# Designing a minibinder for a basic surface on ribosomal protein uS4

How do you grip a surface crowded with lysines and arginines? Their charges are comfortable in water, and the nonpolar patches between them have to be reached without burying an unpaired charge. That was the problem posed by this site on bacterial small ribosomal subunit protein uS4.

Target sequence: MFNTKEKNERALGTKLFLKAHRCNSSKCVMTKRPHRPGLHGKDRHSSSEYGQQLNEKQKLRLSYGLREAYMRKIFANAAKNPGVTNNLIIQFLERRLDNAVFRLGLAPSRSVGRQLVSHGHILVNNAKVKAPSYLVKTKDKINIRSQSKDMALFKDLPERLKKYETPVWLRIDKDKLEGEVVSLPNDSETLFDINKVVDYYSK

Starting 84-residue minibinder: GDEDEYENADLDAYTNEELAMRGKNLVAHLMDEYIEELSDDRVSALFRGRAVLSAYEDGEATDEQMEEVRRILRQILDELRAAQ

All structures and binding effects here were computed, and none is an experimental finding.

At the start, the binder's second helix lay against target A69, Y70 and the loop around S133 and Y134. Its third helix met target K73, N77, K80 and K137. Each variant was compared with its parent sequence, the best design up to that point.

## K24M and R50M

For binding, K to M at position 24 with R to M at position 50 was predicted to be strongly detrimental. Binder K24 had hydrogen-bonded to target Y134, and R50 to the backbone of target L135. Methionine cannot donate those bonds. In a shifted pose, M24 rested on target L135 and M50 on target L88 and F92, apparently a poor exchange.

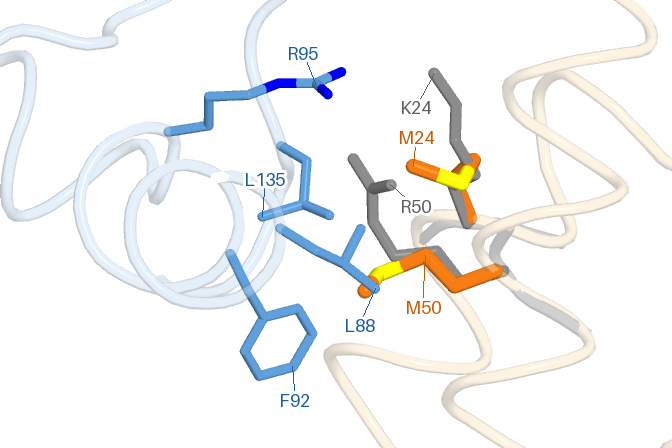
K24M and R50M near target L88, F92, R95 and L135, with the old binder laid onto the new pose (old side chains gray, new orange, target blue). Here and below, any dashes link polar atoms that lie close in one sampled model; the text counts only contacts that most of the models share.

## K24V and E36Q

The mutant with K to V at position 24 and E to Q at position 36 was expected to bind far less avidly. No reliable pose emerged. Binder E36 had only grazed target R67 and A69, so I would suspect the loss of K24's contact with target Y134 first.

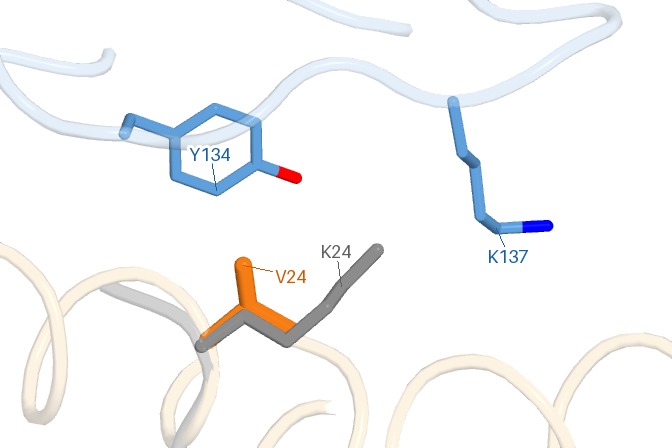
K24V near target Y134 and K137, laid onto the parent's pose.

## K24D and S39Q

With K to D at position 24 and S to Q at position 39, the binder was predicted to associate much less readily, and its placement was uncertain. Aspartate may be too short to lie against target Y134 as lysine had. Binder S39, in a loop, had hardly met target K73.

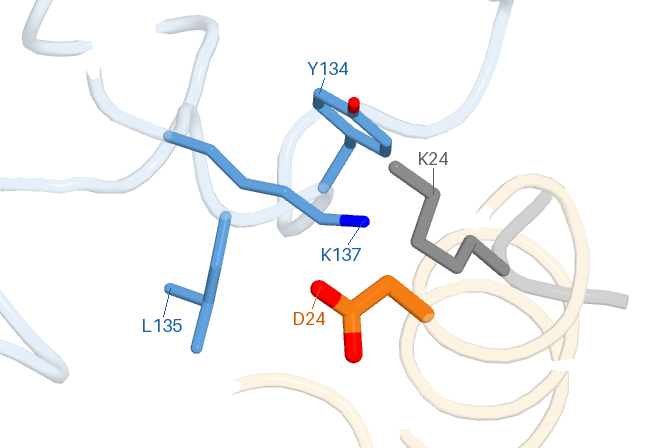
K24D near target Y134, L135 and K137.

## S44A and F47L

S to A at position 44 with F to L at position 47 left the modelled binder far less able to bind. On the third helix, S44 had hydrogen-bonded to target N77, while F47 covered target I74 and N77. Removing both hydroxyl and ring probably loosened this patch, though there was no trustworthy pose to check.

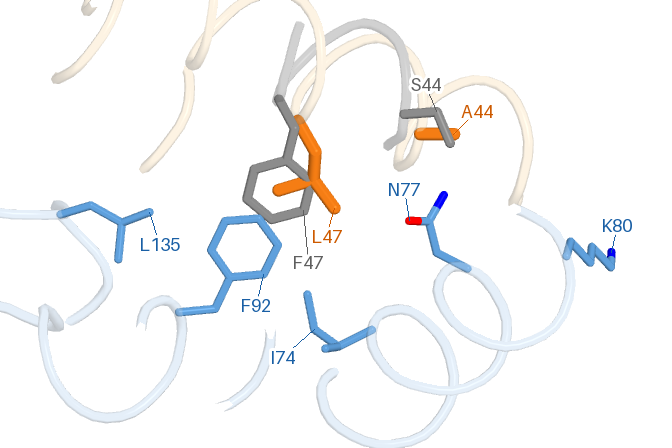
S44A and F47L near target I74, N77, K80 and F92.

## E57P and D58E

Think of E to P at position 57 with D to E at position 58 as a large predicted downgrade. Both original acids had formed salt bridges with target K137, and neither replacement kept a steady contact. Proline may have distorted the helix, which would explain why E58 disengaged despite its charge.

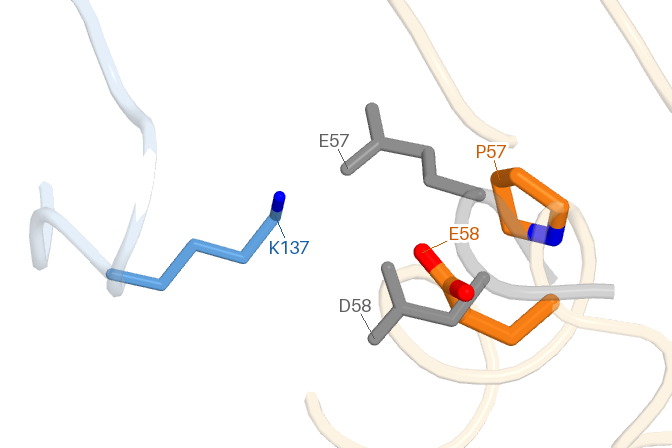
E57P and D58E beside target K137.

## D32E and R50K

D to E at position 32 with R to K at position 50 was computed to be very detrimental. Binder D32 had hydrogen-bonded to both the side chain and backbone of target S133, and R50 to the backbone of target L135. The variant kept both charges yet found no dependable pose, suggesting that side-chain geometry mattered.

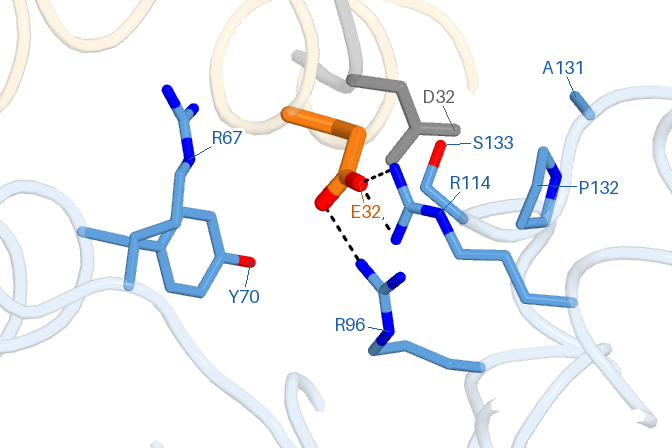
D32E near target R96, R114, P132 and S133.

## I35Y and S44P

The mutant with I to Y at position 35 and S to P at position 44 was expected to bind much less avidly. Binder Y35 kept contact with target A69 and Y70 but traded K73 for R67. Binder P44 lost the hydrogen bond to target N77, and F47 came off target I74 and N77, consistent with proline disturbing the third helix.

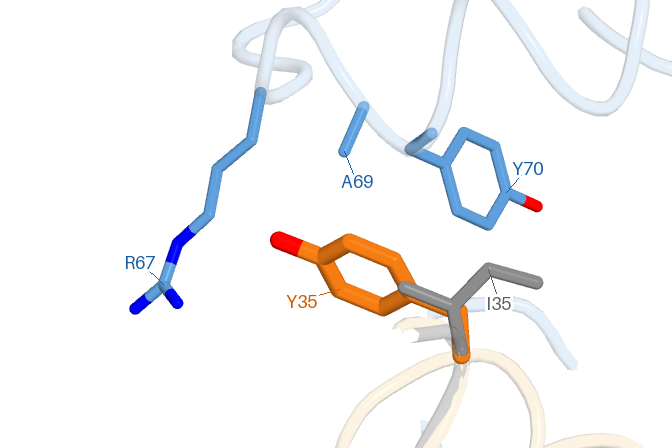
I35Y near target R67, A69 and Y70, with the old binder laid onto the new pose.

## K24W and E57P

With K to W at position 24 and E to P at position 57, association was predicted to be far poorer. The mutations replaced the binder's hydrogen-bonding partner for target Y134 and an acid facing target K137. Without a credible pose, tryptophan's bulk and proline's backbone strain both remained possible causes.

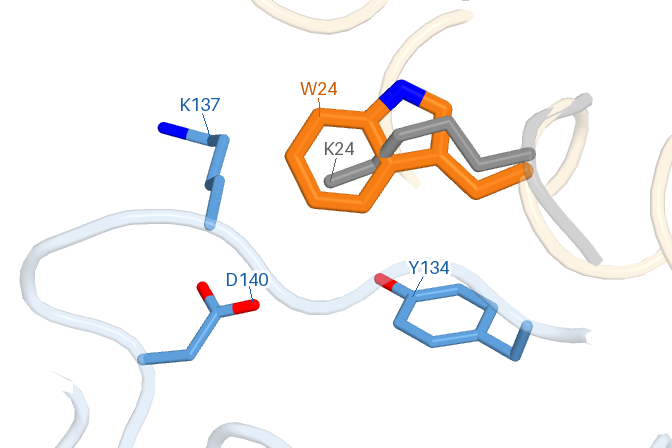
K24W near target Y134, K137 and D140, laid onto the parent's pose.

## I35V and S54E

I to V at position 35 with S to E at position 54 left the modelled binder better able to bind. The smaller V35 still touched target A69 and K73. Binder E54 kept serine's packing against target K137 and added a salt bridge to target R95, plausibly easing that arginine's repulsion of binder R50. Both mutations were carried forward.

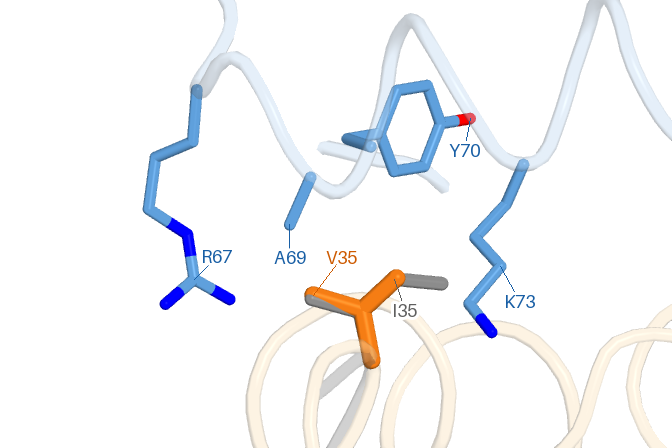
I35V near target R67, A69, Y70 and K73.

## M21F and N25V

Think of M to F at position 21 with N to V at position 25 as a predicted upgrade. In the parent, M21 had no steady contact, whereas F21 lay across target A127, V129 and Y134. Binder V25 met target V129 and Y134 as asparagine had, but with a nonpolar surface that probably suited them better. The binder's first helix also engaged, D2 with target K128 and Y6 with target K130. This became the parent sequence.

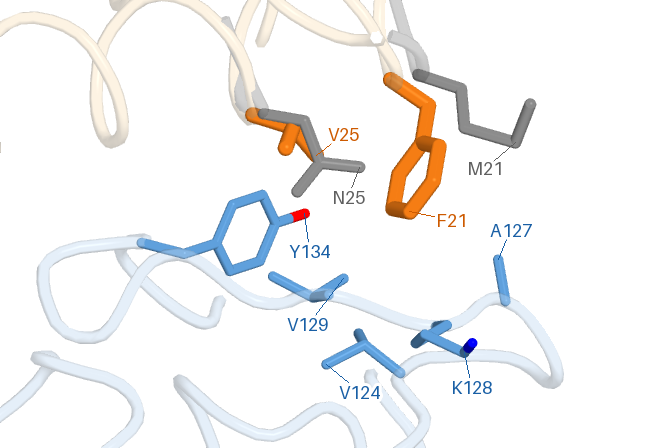
M21F and N25V near target V124, A127, V129 and Y134.

## Y6A and F21Y

For binding, Y to A at position 6 with F to Y at position 21 was predicted to be detrimental. Binder A6 lost tyrosine's packing on target K130 and its hydrogen bond to that residue's backbone. Binder Y21 only skimmed the patch that phenylalanine had covered, perhaps because a hydroxyl is costly to bury.

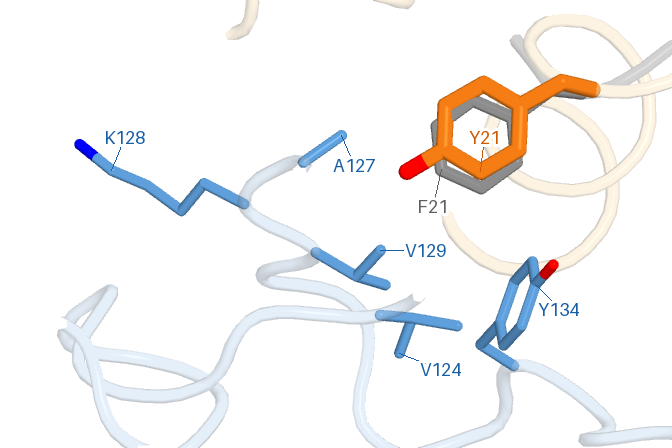
F21Y near target A127, K128, V129 and Y134.

## D32K and R50I

The mutant with D to K at position 32 and R to I at position 50 was expected to bind far less avidly. Binder I50 still leaned on target L135, but K32 lost aspartate's hydrogen bonds to target S133. A positive charge in such basic surroundings may have added repulsion.

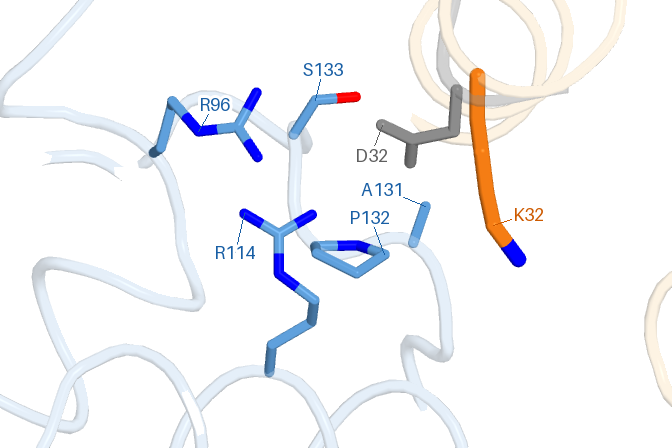
D32K near target R96, R114, P132 and S133.

## K24R and F47M

With K to R at position 24 and F to M at position 47, the binder was predicted to associate about as readily as its parent. R24 kept the packing on target Y134, added a hydrogen bond to it and reached target K137. Binder M47 held target N77 but released I74. Gain and loss may have cancelled, and neither mutation was kept.

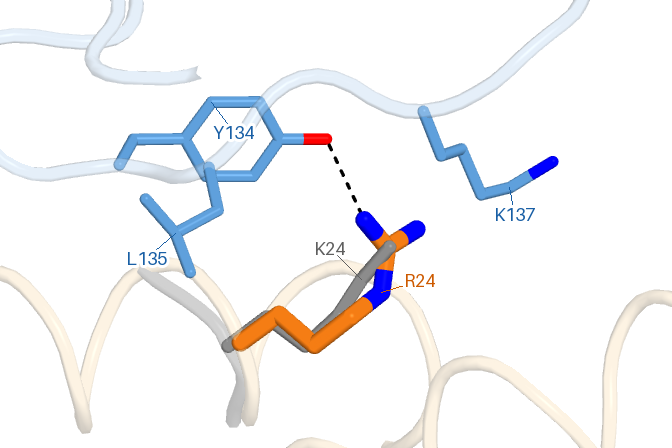
K24R near target Y134, L135 and K137.

## E17D and F47M

E to D at position 17 with F to M at position 47 left the modelled binder about as able to bind. Neither acid at position 17 made steady contact. Binder M47 touched target N77 and F92 in place of N77 and I74, so methionine seemed an adequate substitute for the ring. The parent sequence stayed.

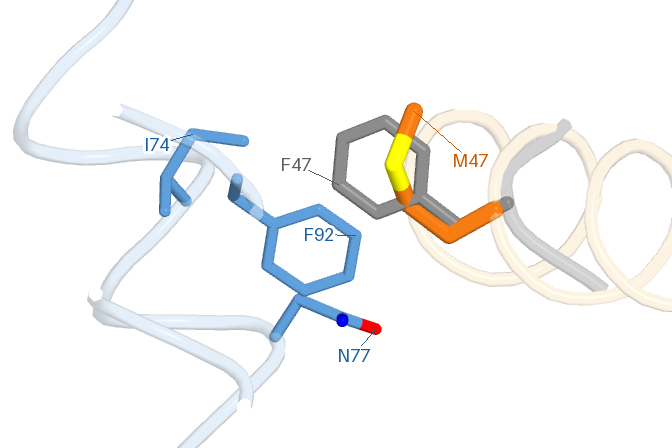
F47M near target I74, N77 and F92.

## E3D and V35I

Think of E to D at position 3 with V to I at position 35 as neutral in the prediction, and neither was adopted. Binder D3 lost only a glancing contact with target K130. Isoleucine touched target A69, Y70 and K73, as valine did in this parent. This reversal hinted that the earlier gain owed more to E54 than to V35.

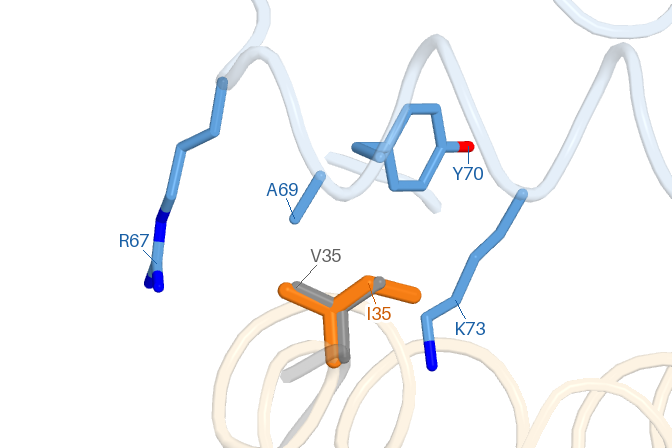
V35I near target R67, A69, Y70 and K73.

## A28L and D58N

A to L at position 28 with D to N at position 58 was computed to be severely detrimental, and no convincing pose emerged. Binder A28 had sat against target Y134, its backbone bonded to target S133, probably leaving little room for leucine. Asparagine also removed a charge that had paired with target K137.

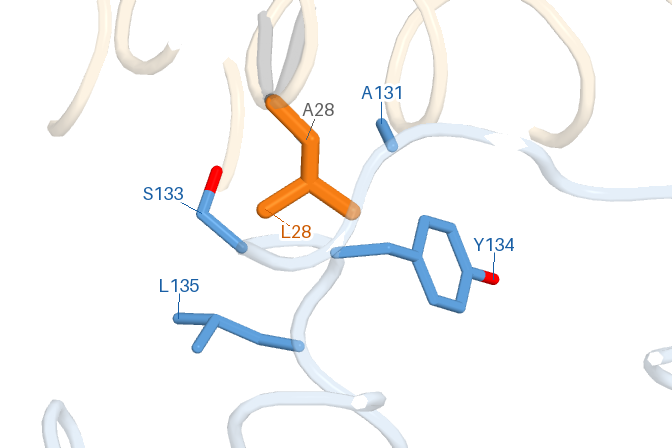
A28L near target A131, S133, Y134 and L135, laid onto the parent's pose.

## E36N and E57Q

The mutant with E to N at position 36 and E to Q at position 57 was expected to bind much as its parent did. Binder N36 drew back from target A69. Binder Q57 lost the salt bridge to target K137 but still rested against it, and binder D58 may have supplied enough charge. The parent sequence stayed.

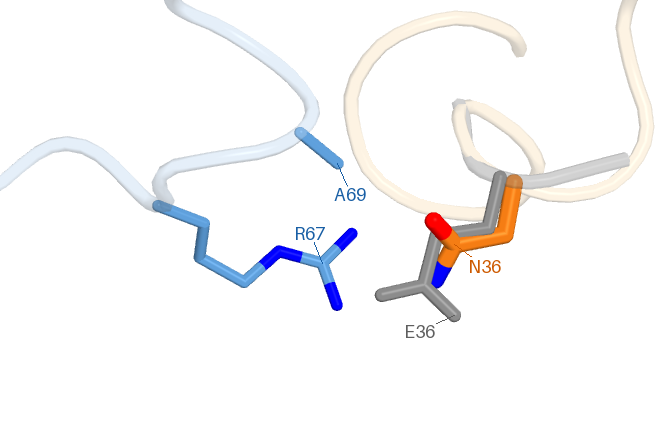
E36N near target R67 and A69.

## D2E and V35S

With D to E at position 2 and V to S at position 35, predicted association was about unchanged. Binder E2 kept the salt bridge to target K130 but lost that to K128, while S35 kept target A69 and Y70 but lost K73. Both positions seemed tolerant, and neither mutation was kept.

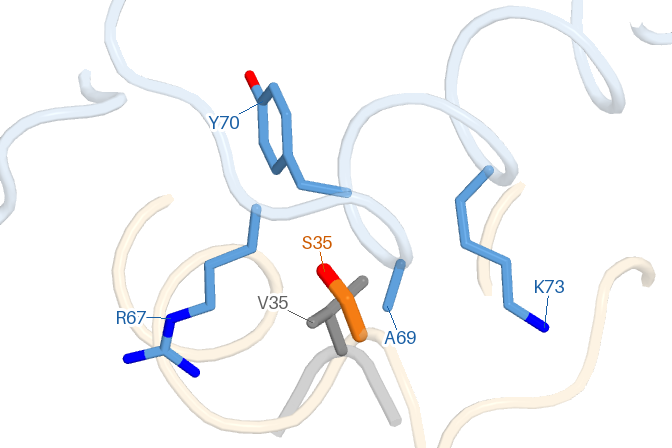
V35S near target R67, A69, Y70 and K73.

## The resulting design and what the target wants

The best design by predicted binding carried M to F at position 21, N to V at position 25, I to V at position 35 and S to E at position 54.

Final sequence: GDEDEYENADLDAYTNEELAFRGKVLVAHLMDEYVEELSDDRVSALFRGRAVLEAYEDGEATDEQMEEVRRILRQILDELRAAQ

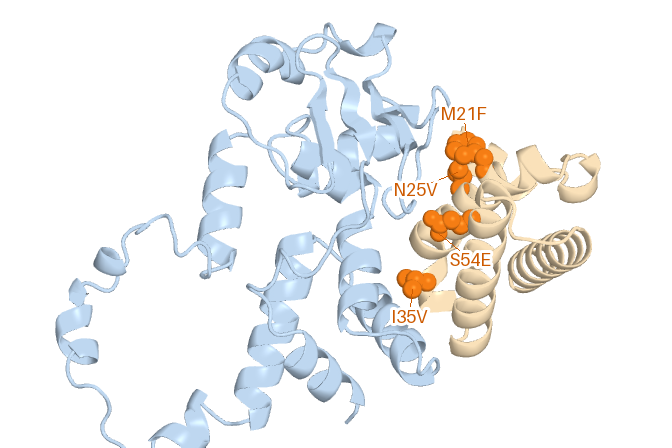
The final complex, with the target pale blue, the binder pale orange and side chains that differ from the start as orange spheres.

On the binder's second helix, the predictions favored nonpolar F21 and V25 over target V129 and Y134, a long basic residue at position 24, a small one at 28, and aspartate at 32 to bond with target S133. On the third, they favored serine at 44 and phenylalanine or methionine at 47 beside target N77, with acids at 54 and 58 facing target R95 and K137. Binder R50 was never replaced without a predicted loss. On the first helix, Y6 and an acid at position 2 engaged target K130.

The predictions argued against proline in the third helix, bulk at position 28, tyrosine at 21, and a longer or positive side chain at 32, while positions 35, 36 and 57 tolerated modest changes. Because the mutations came in pairs, each of these single-position preferences remains an inference.